Researcher: The target is rice glutaredoxin-C6: MALAKAKETVASAPVVVYSKSYCPFCVRVKKLFEQLGATFKAIELDGESDGSELQSALAEWTGQRTVPNVFINGKHIGGCDDTLALNNEGKLVPLLTEAGAIASSAKTTITA

The starting nanobody, numbered sequentially along its chain, is: EVQLLESGGGEVQPGGSLRLSCAASGFTDDTRSMSWYRQAPGKQREWVSVINSKGRATYAESVKGRFTISRDNAKNTLYLQMSSLRAEDTAVYYCAKLLLGDRSIDFYWGQGTLVTVKP

This is the structural model for those sequences.
Amino acid sequence: MALAKAKETVASAPVVVYSKSYCPFCVRVKKLFEQLGATFKAIELDGESDGSELQSALAEWTGQRTVPNVFINGKHIGGCDDTLALNNEGKLVPLLTEAGAIASSAKTTITA
Amino acid sequence: EVQLLESGGGEVQPGGSLRLSCAASGFTDDTRSMSWYRQAPGKQREWVSVINSKGRATYAESVKGRFTISRDNAKNTLYLQMSSLRAEDTAVYYCAKLLLGDRSIDFYWGQGTLVTVKP
């Protein structure tokens, strides 16, 4: 039940961040996505009645128990360090664009 | 055999324009995003722009308003229209196509084409 719920949530949005509200690394990842203009869904495990069950299911499914636990385009990215590394390599924005997570294609973009 | 071939590089005066092309062939999945990167002498390769299969484009802040990425899906060709060029735009420009494996995220890279903006 928790695993099926986690898989459904990961499929429901271009970016899903499993998070805890007090976690500074989770805040850092969310701020990065906000700065990039990316749409994301955050699941605050400390605010979910089944949060520990979800976290255990994520660990079994992905091998990662820690937060932030990041998914883009349904693929497991990893944690804060993994997300920052993709950004530093210039790979994060293309991945977010592939997923459709960059919401502001300005109408005044000169791509035409 | 997959291939990305860049062309259109050259020398240009500041304020000038160039159009880069990247011909893609041999890919079985043509729905993946395509990107331009550049590498100036002595610097790390940096992302410039990306366009997804639906035509949504995103730009690095340093080129926004001056560069336009586009793609012609019928020709499997990616373009970068560069205008208002500056000396800091001098670099080898690389075409890249996103590769999504089961457990990996990587790019297939072209050969590069040199753009020199003479001061």

Modeller: All structures and outcomes here are computed predictions, untested by experiment.

Researcher: The first round changes the binder's Thr31 to Val and Ser35 to Pro in CDR1, and Ile105 to Leu in CDR3. What happens?

Modeller: The combination is predicted to be strongly deleterious. Originally, Ile105 rests against target Leu95, while Thr31 and Ser35 graze target Glu98 and Pro94, respectively. Afterwards, the binder cannot be placed reliably. Proline may disturb the fold, but the three effects cannot be separated.

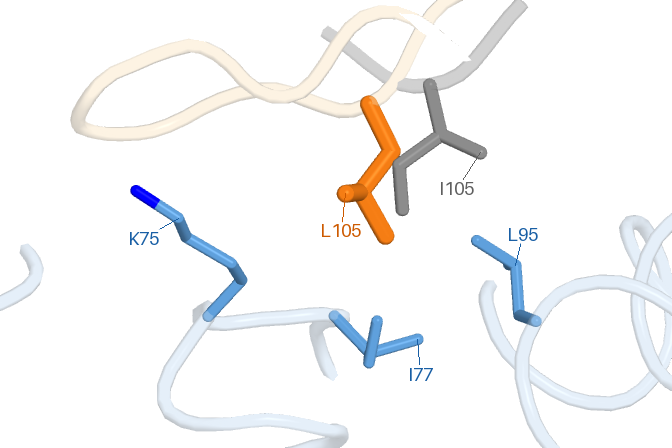
Binder Ile105 to Leu, with the old side chain gray, the new one orange, and target Lys75, Ile77 and Leu95 blue. Here and below, any dashes link polar atoms that lie close in one sampled model; the text counts only contacts that most of the models share.

Researcher: What about Thr31 to Pro alone?

Modeller: That is predicted to be deleterious, so the starting design remains the reference. The faint contact with target Glu98 disappears, and proline's rigid backbone may suit this part of CDR1 poorly.

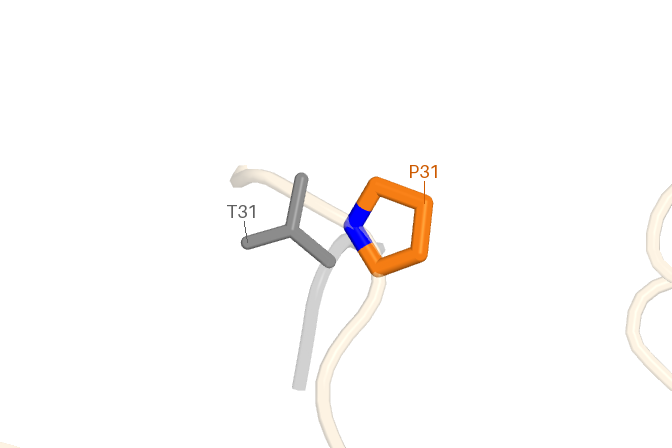
Binder Thr31 to Pro, with no target residue close enough to draw.

Researcher: And Arg56 to Val, in CDR2?

Modeller: This swap is predicted to be beneficial and gives the new reference. Arginine skims target Thr97, Ile102, Ala103 and Ser105; valine skims Thr97, Ile102 and Ser104. Such light contacts hardly explain the gain, though a compact, nonpolar side chain may be easier to accommodate than a long, charged one.

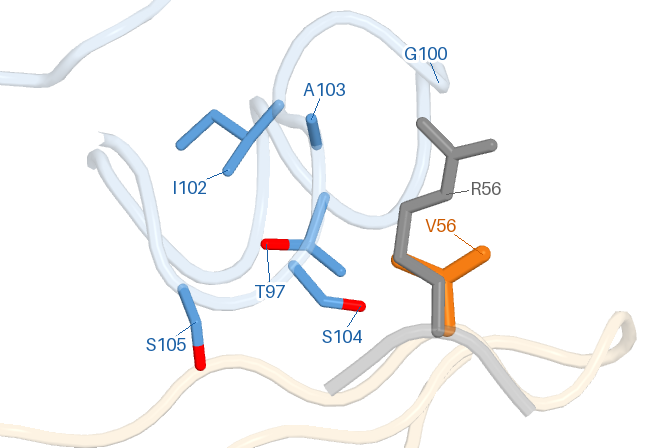
Binder Arg56 to Val near target Thr97, Ile102 and Ser104.

Researcher: With Val56 in place, how does Leu98 to Ser in CDR3 fare?

Modeller: It is predicted to be strongly deleterious. Leucine lies against target Glu98, whereas serine hydrogen-bonds to it. Despite new contacts elsewhere, the backbone hydrogen bonds from binder Ser33 to target Glu98 and from binder Gly101 to target Lys75 vanish. Leucine's bulk probably supports that arrangement.

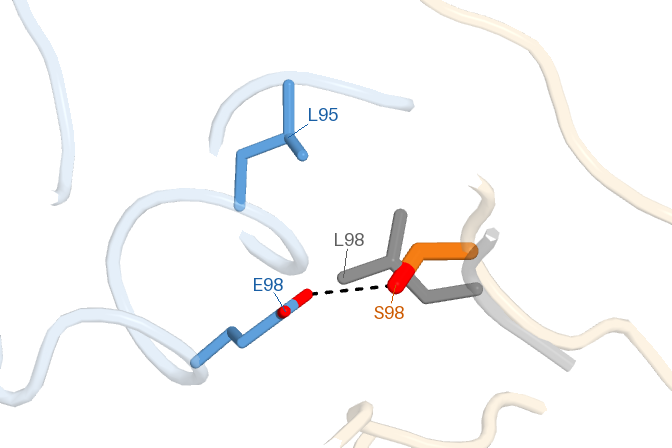
Binder Leu98 to Ser beside target Leu95 and Glu98.

Researcher: What does Asp102 to Gln do in the same loop?

Modeller: The effect is predicted to be neutral, and the swap is not kept. Aspartate only brushes target Lys75, while glutamine makes a backbone hydrogen bond to it. CDR2 also gains contacts with target Ser104 and Ser105, so extra contacts need not mean a better design.

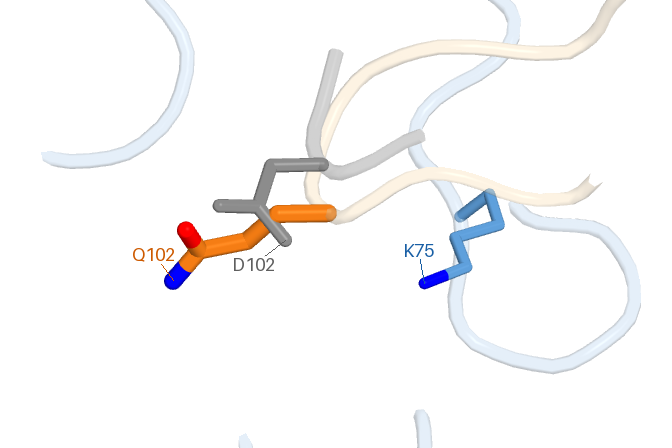
Binder Asp102 to Gln beside target Lys75.

Researcher: And Val50 to Ile, in CDR2?

Modeller: That small addition is predicted to be strongly deleterious. Either residue sits against target Pro94 and Thr97, and CDR2 gains some packing. However, binder Tyr37 loses its packing against target Gly90, as does binder Phe107 against target Lys91 and Pro94. The extra carbon may wedge those surfaces apart.

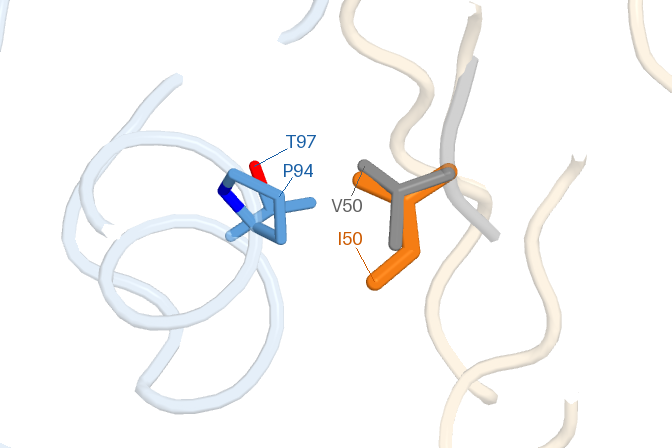
Binder Val50 to Ile with target Pro94 and Thr97.

Researcher: Suppose Arg32 to Asn in CDR1 comes with Asp102 to Pro and Phe107 to Leu in CDR3.

Modeller: Together they are predicted to be strongly deleterious. Arg32's salt bridge to target Glu98 goes, Pro102 gains a backbone hydrogen bond to target Lys75, and Leu107 still meets target Lys91 and Pro94. Binder Trp47 loses its packing against target Gly90 and Pro94, and binder Thr58 against target Val93. Those losses may matter, but no single swap can be blamed.

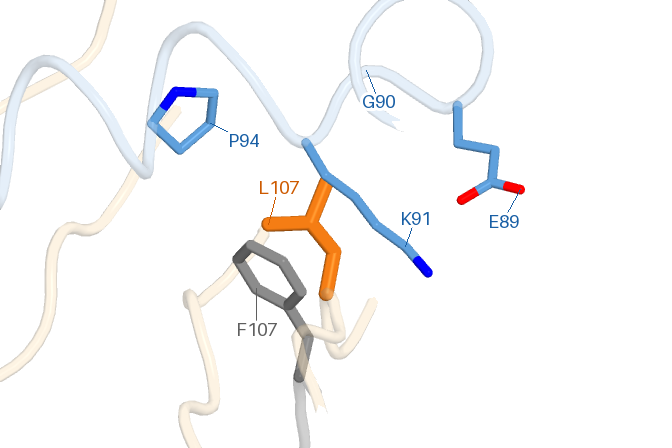
Binder Phe107 to Leu near target Glu89, Gly90, Lys91 and Pro94.

Researcher: What about Val50 to Ile and Thr58 to Arg in CDR2, plus Phe107 to Asp?

Modeller: This set is predicted to be strongly deleterious, leaving no dependable binding arrangement. In the reference, Thr58 contacts target Val93 and hydrogen-bonds to target Thr97, while Val50 and Phe107 cover target Pro94. Charges probably suit this largely nonpolar patch badly, although Ile50 is already damaging alone.

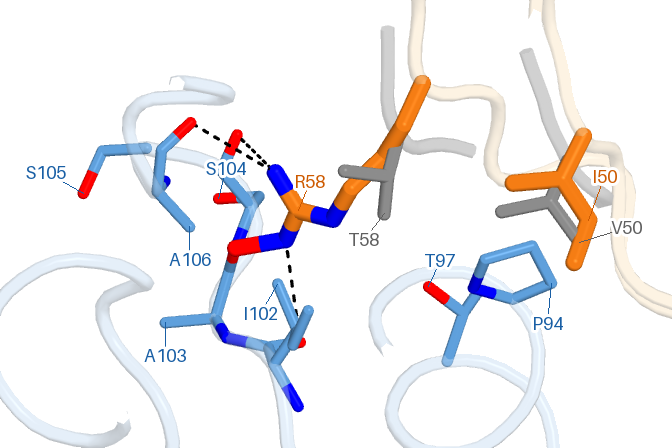
Binder Thr58 to Arg and Val50 to Ile near target Pro94, Thr97 and Ile102.

Researcher: Next come Ser33 to Ala in CDR1, with Ala57 to Thr and Thr58 to Val in CDR2.

Modeller: The round is predicted to be beneficial, and all three swaps join the reference. Ala33 gives up serine's side-chain hydrogen bond to target Glu98 but keeps the backbone bond and packing. Position 57, previously without a stable contact, gains a backbone hydrogen bond to target Ser104. Val58 loses the bond to target Thr97 and nestles against target Val93 and Ile102. The binder also shifts, and its Val56 settles against Thr97. A better nonpolar fit is plausible, though the credit belongs to the set.

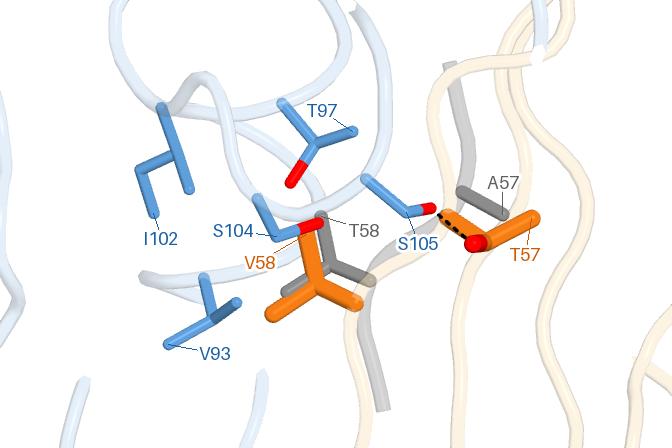
Binder Thr58 to Val and Ala57 to Thr near target Val93, Thr97, Ile102 and Ser104.

Researcher: From there, what does Ala33 to Pro do?

Modeller: It is predicted to be strongly deleterious, and no reliable complex emerges. Alanine's backbone hydrogen-bonds to target Glu98. Proline lacks an amide hydrogen and restricts the backbone, so it probably disrupts that bond.

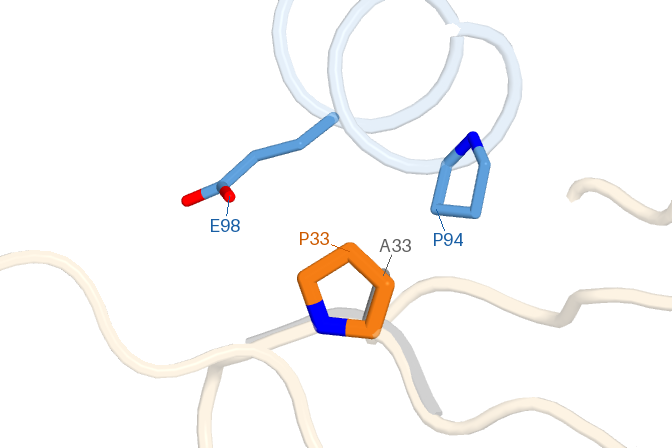
Binder Ala33 to Pro beside target Pro94 and Glu98.

Researcher: How about Arg32 to Asn, Ile105 to Val and Phe107 to Leu?

Modeller: That trio is predicted to be deleterious. The salt bridge to target Glu98 is lost. Val105 keeps target Leu95 and exchanges target Lys75 for Leu86 and Lys91. Leu107 keeps Lys91, but both it and binder Trp47 come away from target Pro94, which may contribute to the decline.

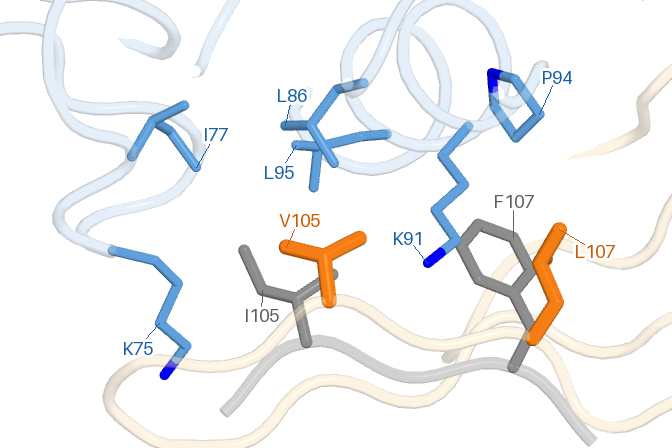
Binder Ile105 to Val and Phe107 to Leu near target Leu86, Lys91, Pro94 and Leu95.

Researcher: And Arg32 to Asn by itself?

Modeller: Alone, it is predicted to be neutral, and the reference keeps arginine. The salt bridge to target Glu98 dwindles to a light touch, so that charge pair appears dispensable. This points toward the accompanying swaps in the previous round.

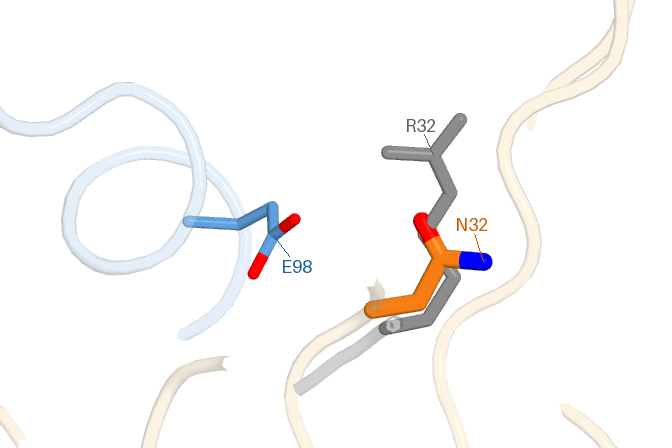
Binder Arg32 to Asn beside target Glu98.

Researcher: What of Asp30 to Ser, also in CDR1?

Modeller: That is predicted to be neutral and is not carried forward. Neither residue makes a lasting contact with the target, which fits the outcome.

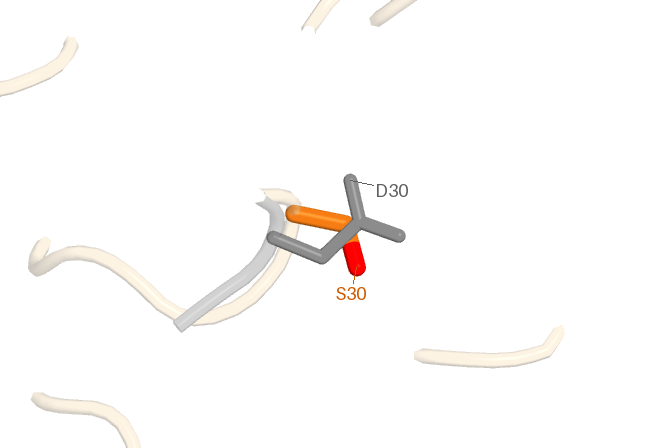
Binder Asp30 to Ser, with no target residue near enough to show.

Researcher: Now take Gly55 to Arg and Val58 to Leu in CDR2, with Ile105 to Leu.

Modeller: These are predicted to be strongly deleterious, leaving the binder's placement uncertain. In the reference, Gly55 has no stable target contact, Val58 meets target Val93 and Ile102, and Ile105 meets target Lys75 and Leu95. Leucine's different shape may fit poorly, or the loop may need glycine's flexibility; this round cannot tell which.

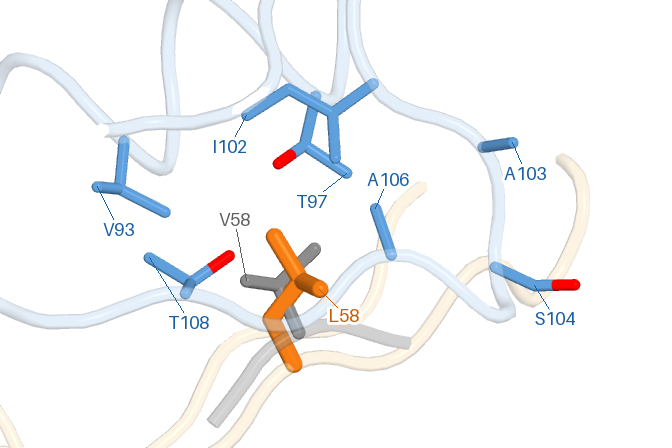
Binder Val58 to Leu near target Val93, Thr97 and Ile102.

Researcher: Within CDR3, what about Leu100 to His, Gly101 to Asp and Ile105 to Gln?

Modeller: The result is predicted to be strongly deleterious. Leu100 only grazes the target, whereas His100 makes a backbone hydrogen bond to target Lys75. Asp101 loses glycine's bond to that lysine. Gln105 puts a polar group against target Ile77 and Leu95, a possible mismatch, though its effect is not isolated.

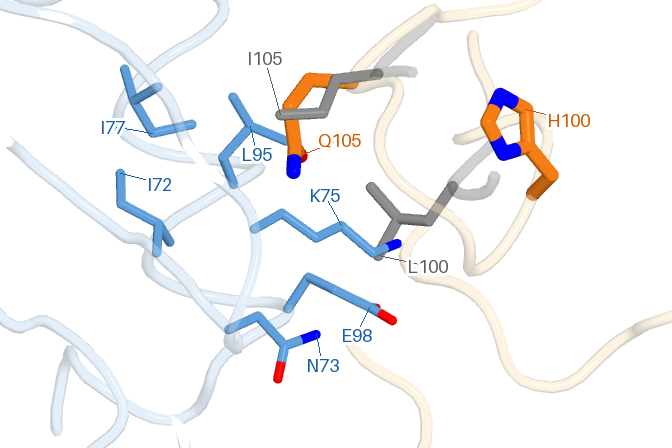
Binder Ile105 to Gln and Leu100 to His near target Lys75, Ile77 and Leu95.

Researcher: And Thr31 to Ile, Arg32 to Asn and Phe107 to Leu?

Modeller: This combination is predicted to be deleterious. Position 31 still brushes target Glu98 and binder Ser53 gains hydrogen bonds to it, but the salt bridge and Ala33's packing go. Leu107 and binder Trp47 again lose target Pro94. Trp47 loses that contact in every round containing Leu107, but not with Asn32 alone, suggesting that phenylalanine helps seat this face.

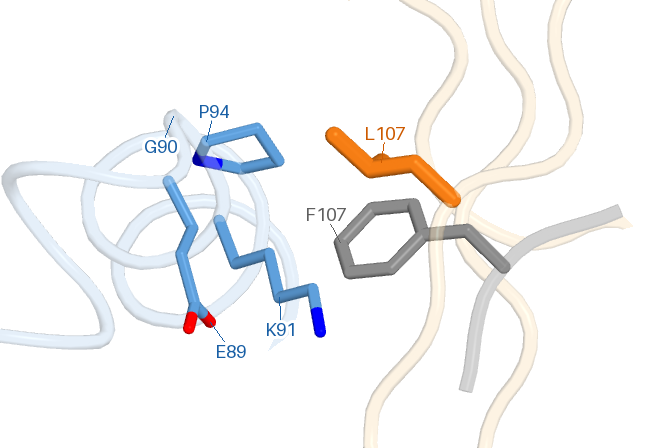
Binder Phe107 to Leu with target Gly90, Lys91 and Pro94.

Researcher: Which design is best overall?

Modeller: The one carrying Ser33 to Ala, Arg56 to Val, Ala57 to Thr and Thr58 to Val. It is predicted to be far better than the start, with moderate confidence in its interface: EVQLLESGGGEVQPGGSLRLSCAASGFTDDTRAMSWYRQAPGKQREWVSVINSKGVTVYAESVKGRFTISRDNAKNTLYLQMSSLRAEDTAVYYCAKLLLGDRSIDFYWGQGTLVTVKP

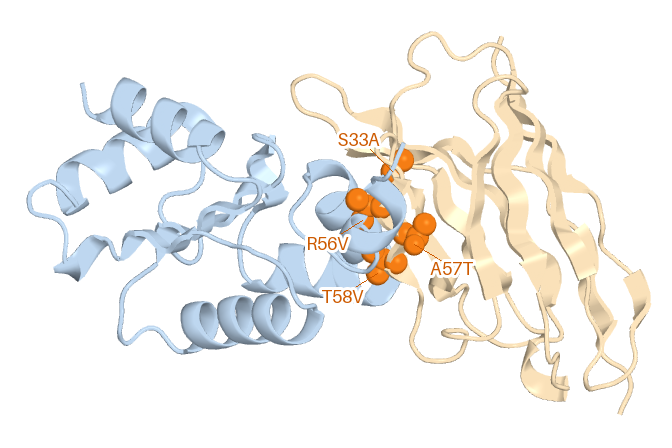
The final complex, with the target pale blue, the binder pale orange and the changed side chains as orange spheres.

Researcher: So what does this target want from a binder?

Modeller: The predictions favor closely fitted nonpolar cover for the target helix bearing Val93, Pro94 and Leu95. The binder supplies it through aromatic Trp47 and Phe107, compact Val50, and aliphatic Leu98 and Ile105. In CDR2, they favor Val56 against target Thr97 and, as a set with Ala33, Thr57 beside target Ser104 and Val58 against target Val93 and Ile102.

Hydrogen bonds frame this patch. Binder Tyr37 and Asn52 reach the target backbone at Gly90 and Thr97, while the backbones of binder Ala33, Thr57 and Gly101 engage target Glu98, Ser104 and Lys75, respectively. The charges on binder Asp30 and Arg32 seem optional.

In the binder, the predictions disfavor proline at 31 or 33, the larger isoleucine at 50 and the small, polar serine at 98. Less certainly, because those swaps come only in combinations, they also disfavor replacing Phe107 or Ile105, or enlarging position 58.